Fitting an antibody to a PadR family regulator

How does an antibody grip a surface that is already comfortable in water? The site here, on a PadR family transcriptional regulator from Eubacteriales, spans helices and strands where acids, lysines and neutral polar groups surround a few hydrophobic side chains. Each polar group an antibody covers gives up water and needs a partner in return. All structures and binding effects below are model predictions, not experimental findings.

The target sequence is: MAAKNTLTTGIAELLILSILNEKDSYGYEICKIIKENSDGLISLSYNTTYAATCKMIDSGLVTEKNVKVGKKRTRIYFHLEDKGRDYYNKLYETYQNMSLGVDKIFHSLKEQNEE

The starting antibody Fv is: VH: EVQLQESGPSLVKPSQTLSLTCSVTGDSITDRAWSWIRKFPGNKLEYMGYIDAGGGTLYHPSLKSRISITRDTSKNQYYLQLNSVTTEDTATYYCARRSFDYWGQGTSVTVSS VL: DIVLTQSPATLSVTPGDSVSLSCRASQSVYQYLHWYQQKSHESPRLLIKYASELESGIPSRFSGSGSGTDFTLSINSVETEDFGMYFCQQVAASPPTFGGGTKLEIK

Predicted starting complex, target first:
Amino acid sequence: MAAKNTLTTGIAELLILSILNEKDSYGYEICKIIKENSDGLISLSYNTTYAATCKMIDSGLVTEKNVKVGKKRTRIYFHLEDKGRDYYNKLYETYQNMSLGVDKIFHSLKEQNEE
Amino acid sequence: EVQLQESGPSLVKPSQTLSLTCSVTGDSITDRAWSWIRKFPGNKLEYMGYIDAGGGTLYHPSLKSRISITRDTSKNQYYLQLNSVTTEDTATYYCARRSFDYWGQGTSVTVSS
Amino acid sequence: DIVLTQSPATLSVTPGDSVSLSCRASQSVYQYLHWYQQKSHESPRLLIKYASELESGIPSRFSGSGSGTDFTLSINSVETEDFGMYFCQQVAASPPTFGGGTKLEIK
């Protein structure tokens, strides 16, 4: 749990944005998609998802819609604004570069040990 | 520099509607989310709600039946309306950017007969 | 609602002392906790965001630590302008909630 929390801060925003880039969604659906599509390897709590989304609402990247889902029930859907799509594209590129860099470091260290 | 300024009445009678204005300079209210917070006597702070960059709102559940946050983008202002006030609504009211980095100076409102 | 309990309620110190202020949450808020300073007749001033990130323009004598339920604001060598109220706030769950505050006063 502690190690996952250390690594999830930047990943949480990226994963939420990747889902919102495809469709408007709500907090529990986002959590469900992340867990199911990662085969359970990545799981965000509702609180983590809420906090990360609020940070993006603060910055104008994400907005909300109240959507009627029953006779007396409404649900808050999150919507990705154009500014948010720009941010997602930058974050995705940064993640790809960082992931490649980490992989090169690990391969380099394995090669040294096998010599 | 981002600046926020609250304005409105300092005295409101019970059962009336409290109406406050937040004037924003140095930022467009359509680029960020904007909040209302109040501080009761005794230093208790309560988050009341916000309006987001697209005009969507979210309110504290205890206030949901009597609160409305709206905006006028041409004036770069957003507003608080709190209906059916009681003496328990006596507080200092702040507007703030939802990231909490910029706050207004606050306006004191007393609800009294 | 998530309850934040701040202790002590009042802390009397001499300028130059180093101090720590406590904030405890009723359930985990992970790292999603902010610290504020509020002096008499002023609005709150954000000091620390996300438990440990120093806000731009805040002196480096302020620092924050903790995660989960236990959080600490530290002031290294208190200065005379530091006296006032300090509040914590959780932003992990709706509604965001504030602690009851710690008053830092001159001894």

Numbering runs sequentially along each chain, without an antibody numbering scheme. At the start, heavy-chain Arg98 forms a salt bridge with target Asp58, heavy-chain Tyr50 and Asp52 hydrogen-bond to target Glu64, and the light chain lies along the target from Ser45 to Lys55. Each round modifies the best design so far, called the reference, and is judged against it.

Round one pairs heavy-chain S99D with light-chain Q31R, and the predicted binding outcome, compared with the starting design, is a loss. Heavy-chain Ser99, in CDR-H3, rests against target Asp58, while light-chain Gln31, in CDR-L1, only grazes target Thr9. The variant has no reliable modelled placement, so its contacts are unknown. Setting one carboxylate beside another is plausibly costly, but either change could be responsible.

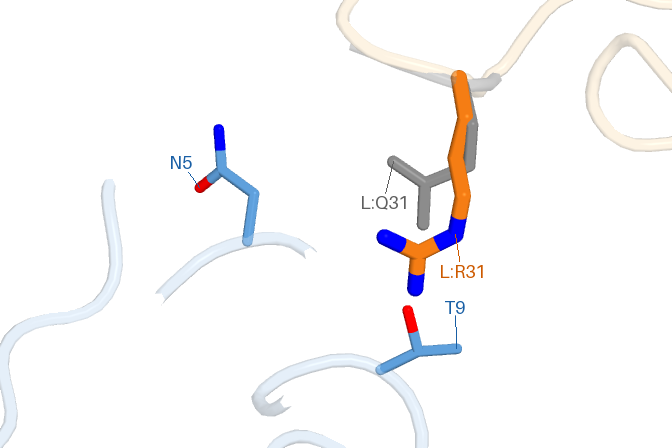
Light-chain Q31R near target Asn5 and Thr9, overlaid on the earlier design's pose, with the old side chain gray, the new one orange and target residues blue. Here and below, any dashes link polar atoms that lie close in one sampled model; the text follows the consensus of the predictions, so the two can differ.

When heavy-chain S99N is introduced alone in round two, predicted binding is weakened. Again the complex cannot be modelled with confidence. Asparagine is neutral, so charge repulsion cannot explain both substitutions here. Both are larger than serine, which suggests that room beside target Asp58 is limited.

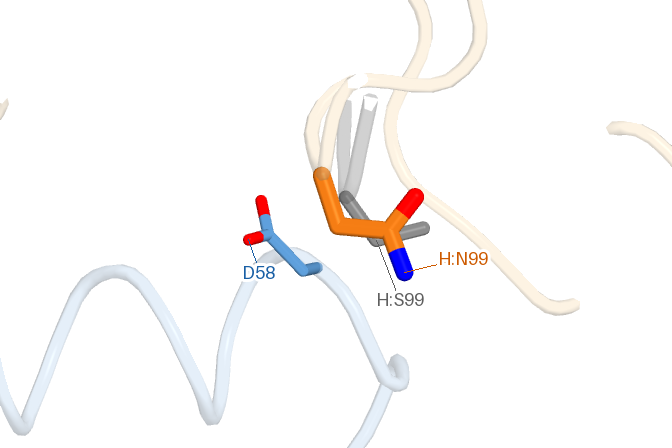
Heavy-chain S99N beside target Asp58.

Round three combines heavy-chain G54N and L58N, and all told this variant is expected to bind more weakly. In CDR-H2, Gly54 brushes target Thr63 and Leu58 packs against target Ile76. No dependable pose emerges for the variant. An amide is a poor substitute for leucine against a hydrocarbon, and losing glycine may constrain the loop, but the effects cannot be separated.

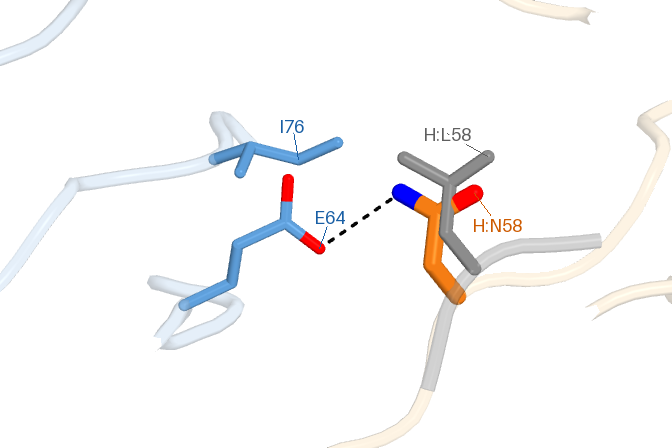
Heavy-chain L58N with target Glu64 and Ile76.

In round four, the predicted outcome for heavy-chain G56Y with light-chain A93Q is a gain. Heavy-chain Gly56, in CDR-H2, hardly reaches target Glu64, whereas tyrosine lies against both Glu64 and Lys65. A broad ring can cover the hydrocarbon stems of such residues while leaving their charged tips in water. Light-chain position 93, in CDR-L3, skims target Asn47 and Tyr50 both before and after. The contacts point toward the tyrosine, though neither change is tested alone. Both enter the reference.

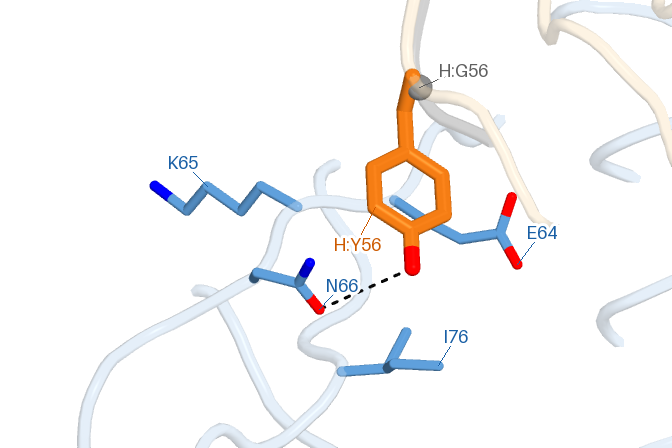
Heavy-chain G56Y with target Glu64, Lys65, Asn66 and Ile76.

When light-chain Y30D is introduced in round five, predicted binding is greatly improved. This CDR-L1 tyrosine hydrogen-bonds to target Ser45 in the starting design, but in the current reference it only brushes Ser45, Asn47 and Thr48. Aspartate makes a hydrogen bond to target Asn47, and its neighbors close in too: the light-chain Ser28 backbone bonds to Asn47, and light-chain Tyr32 and Ala92 pack against it. Trading a bulky ring for a short polar group seems to let the loops gather around the target's amide. This variant becomes the reference.

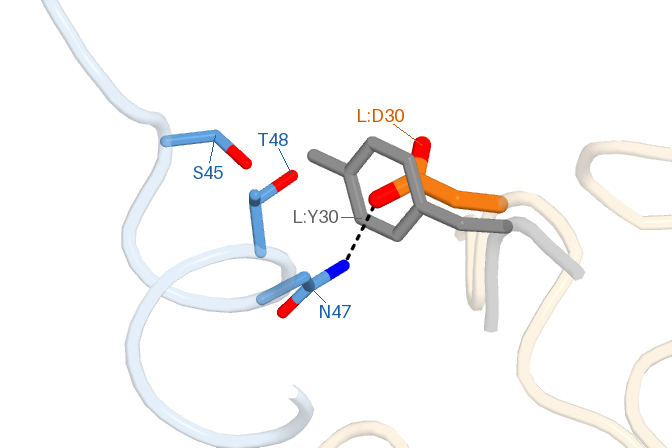
Light-chain Y30D with target Ser45, Asn47 and Thr48.

Round six tries light-chain A92D with S94T, both in CDR-L3, and the variant is predicted to bind far more weakly. Ala92 sits against target Asn47 and Ser94 against target Tyr50, but their replacements make only glancing contact. Light-chain Gln93 gains packing on Asn47, yet light-chain Ser28 and Asp30 lose their hydrogen bonds to it and Tyr32 loses its packing there. The larger side chains may disturb a close fit, with the blame unresolved between them.

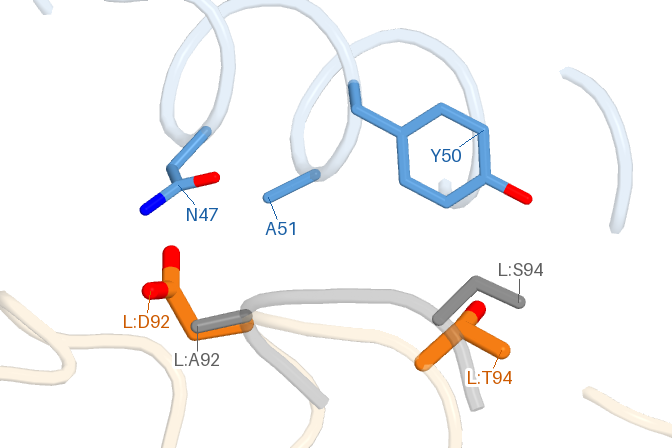
Light-chain A92D and S94T with target Asn47, Tyr50 and Ala51.

For heavy-chain D31T with D52T in round seven, the computed outcome is a large loss. Asp31, in CDR-H1, is only loosely near target Asp58, Ser59, Gly60 and Lys83 in the reference. Asp52, in CDR-H2, packs against target Thr63 and hydrogen-bonds to the Glu64 backbone. The variant's placement is too uncertain to read. Threonine may be unable to reproduce that backbone bond, although the other change could also contribute.

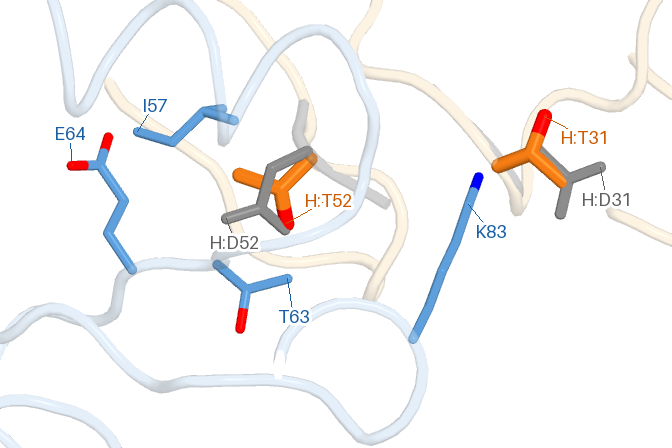
Heavy-chain D52T and D31T, overlaid on the earlier design's pose, with target Ile57, Thr63, Glu64 and Lys83.

When heavy-chain S99D and light-chain V91F are introduced in round eight, predicted binding is sharply weakened. Light-chain Val91, in CDR-L3, lightly touches target Tyr50 and Ala51, and heavy-chain Ser99 still rests on target Asp58. With no trustworthy pose, crowding by phenylalanine is only a possibility. The result does fit the earlier losses on enlarging Ser99.

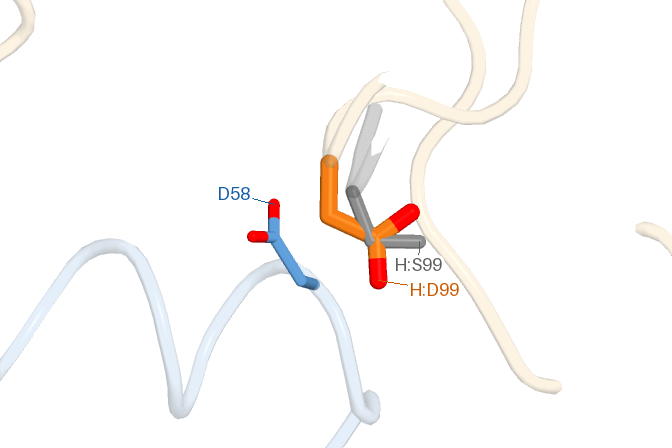
Heavy-chain S99D beside target Asp58.

Round nine makes heavy-chain A53H, and this variant is expected to bind more weakly. The CDR-H2 alanine just grazes target Gly60 and Thr63. Histidine reaches further, hydrogen-bonding to the Gly60 backbone and packing against Gly60 and target Glu81. However, heavy-chain Ala33 loses its packing on target Ile57. The ring may prop the heavy chain away from that hydrophobic spot, a reminder that new contacts can cost existing ones.

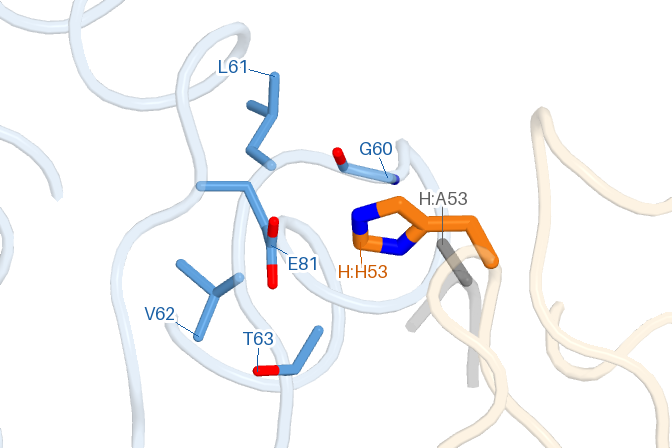
Heavy-chain A53H with target Gly60, Leu61, Val62, Thr63 and Glu81.

In round ten, the predicted outcome for light-chain P95N is a wash. Neither residue at this CDR-L3 position keeps steady contact with the target. Elsewhere, light-chain Asp30 shifts its hydrogen bond from target Asn47 to Thr48, light-chain Tyr32 leaves Asn47, and heavy-chain Arg98 leaves target Cys54. The contacts do not explain why these losses matter so little. The reference keeps its proline.

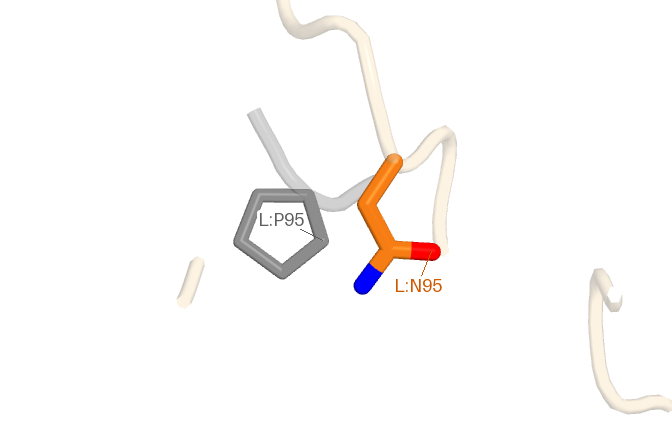
Light-chain P95N, with no target residue close enough to draw.

When light-chain Y32K and A92I are introduced in round eleven, modelled binding is much weakened. Tyr32, in CDR-L1, covers target Asn47, Thr48 and Ala51, while lysine keeps only Ala51. Isoleucine still packs on Asn47 as alanine does, but the hydrogen bonds to Asn47 from light-chain Ser28, Asp30 and Gln93 all disappear. A flexible lysine probably replaces a flat ring poorly, and isoleucine may add crowding.

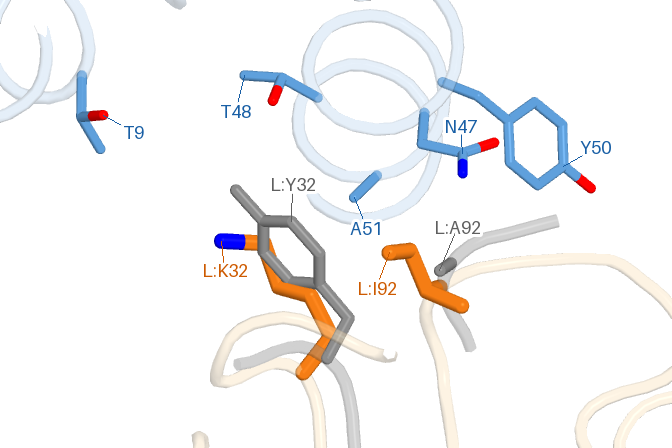
Light-chain Y32K and A92I with target Thr9, Asn47, Thr48, Tyr50 and Ala51.

Round twelve tries heavy-chain A53Y, and all told the variant is predicted to bind far more weakly. Tyrosine packs against target Gly60, Thr63 and Glu81, covering much more than alanine does. As with histidine, though, heavy-chain Ala33 comes off target Ile57. Two different rings producing the same loss suggest that this position needs to stay small.

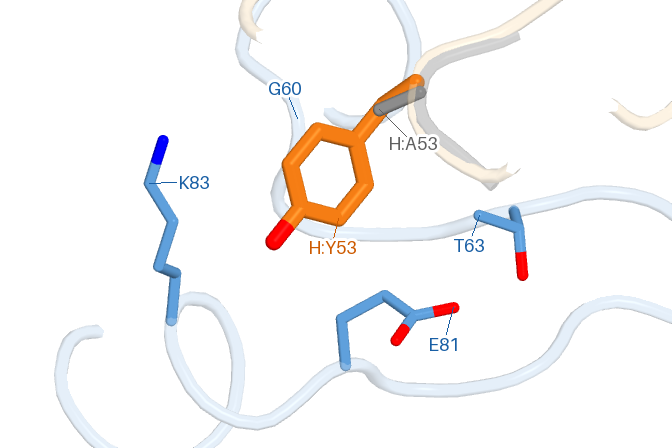
Heavy-chain A53Y with target Gly60, Thr63, Glu81 and Lys83.

For light-chain S28T in round thirteen, the computed outcome is a wash. This CDR-L1 residue bonds to target Asn47 through its backbone, which threonine does equally well, so the extra methyl probably matters little. Heavy-chain Arg32 also moves away from the like charge of target Lys83, without evident benefit. Serine stays in the reference.

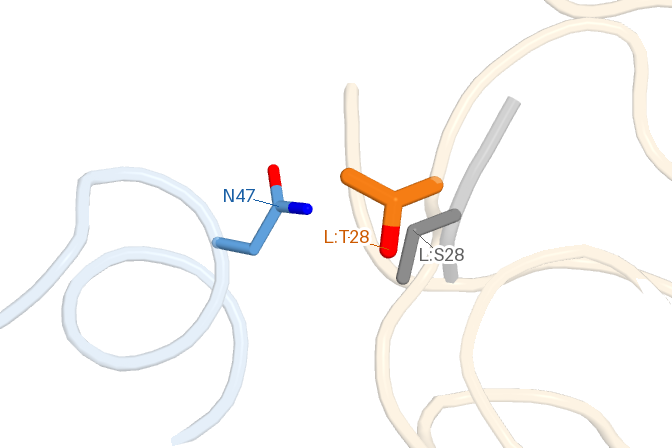
Light-chain S28T beside target Asn47.

When light-chain D30N is introduced in round fourteen, predicted binding is left essentially unchanged. Asparagine preserves the hydrogen bond to target Asn47 and also packs against it. This implies that the advantage of aspartate over tyrosine comes from compact shape and hydrogen bonding, with the negative charge dispensable. The reference retains Asp30.

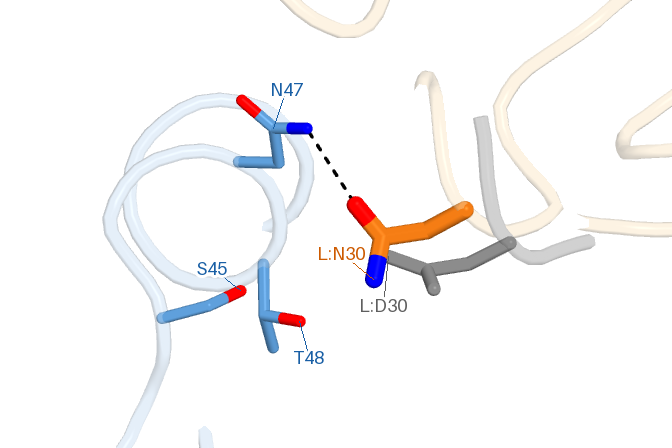
Light-chain D30N with target Ser45, Asn47 and Thr48.

Round fifteen combines heavy-chain D52Y with light-chain D30P, and the variant is expected to bind far more weakly. Both changes remove a hydrogen-bonding aspartate, the first facing the target Glu64 backbone and the second facing target Asn47. No convincing pose results. Tyrosine may be too long for the first job, and proline's side chain cannot do the second, so either could account for the loss.

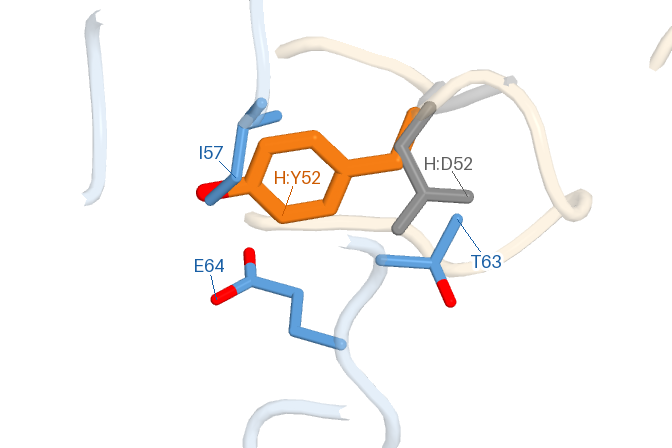
Heavy-chain D52Y, overlaid on the earlier design's pose, with target Ile57, Thr63 and Glu64.

In round sixteen, the predicted outcome for light-chain Y32T is a large loss. Like lysine, threonine keeps contact with target Ala51 but gives up Asn47 and Thr48. A new hydrogen bond from light-chain Asp30 to target Ser45 does not compensate. Because this change stands alone, it shows that Tyr32 itself matters to the prediction, probably because its ring spans so much of the helix surface.

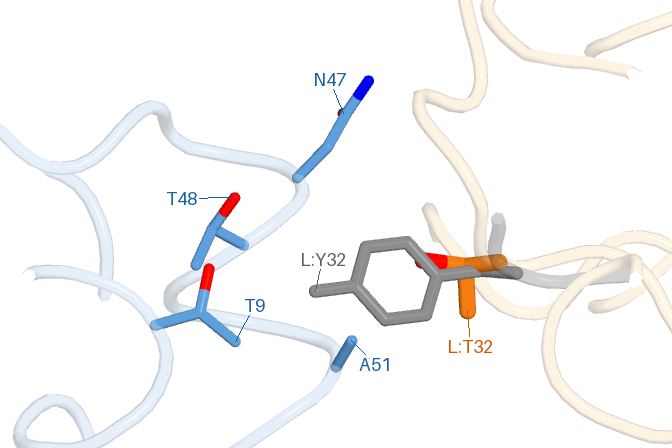
Light-chain Y32T with target Thr9, Asn47, Thr48 and Ala51.

The best design overall is the reference from round five, carrying heavy-chain G56Y and light-chain Y30D and A93Q. It is predicted to bind far better than the start, with moderate confidence in the modelled interface.

Its sequence is: VH: EVQLQESGPSLVKPSQTLSLTCSVTGDSITDRAWSWIRKFPGNKLEYMGYIDAGGYTLYHPSLKSRISITRDTSKNQYYLQLNSVTTEDTATYYCARRSFDYWGQGTSVTVSS VL: DIVLTQSPATLSVTPGDSVSLSCRASQSVDQYLHWYQQKSHESPRLLIKYASELESGIPSRFSGSGSGTDFTLSINSVETEDFGMYFCQQVAQSPPTFGGGTKLEIK

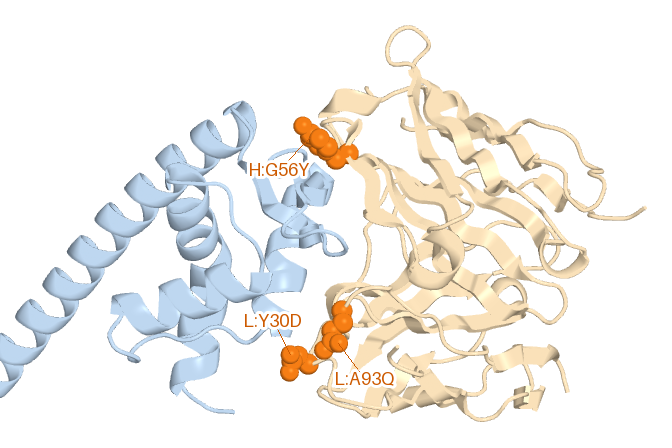
The final complex, with the target pale blue, the antibody pale orange and side chains that differ from the start as orange spheres.

What the predictions favor most clearly is a close fit around target Asn47. On the light chain, that means aspartate or asparagine at 30, tyrosine at 32, and serine or threonine at 28 bonding through the backbone. Light-chain Ala92, Gln93 and Ser94 complete the patch, reaching target Tyr46, Asn47 and Tyr50, though their individual contributions are not isolated.

On the heavy chain, the favored design covers target Thr63 to Lys65 with Tyr56, and bonds to Glu64 through Tyr50 and Asp52. Heavy-chain Ala33 and Leu58 meet target Ile57 and Ile76 with hydrocarbon, while heavy-chain Arg98 pairs with target Asp58 beside a small Ser99. Among these, Ala33, Tyr50 and Arg98 are supported by their contacts alone.

The predictions argue against rings at heavy-chain 53, larger side chains at heavy-chain 99, a tyrosine at light-chain 30 and giving up the ring at light-chain 32. Added bulk appears useful only where it leaves the existing hydrogen bonds and packing in place.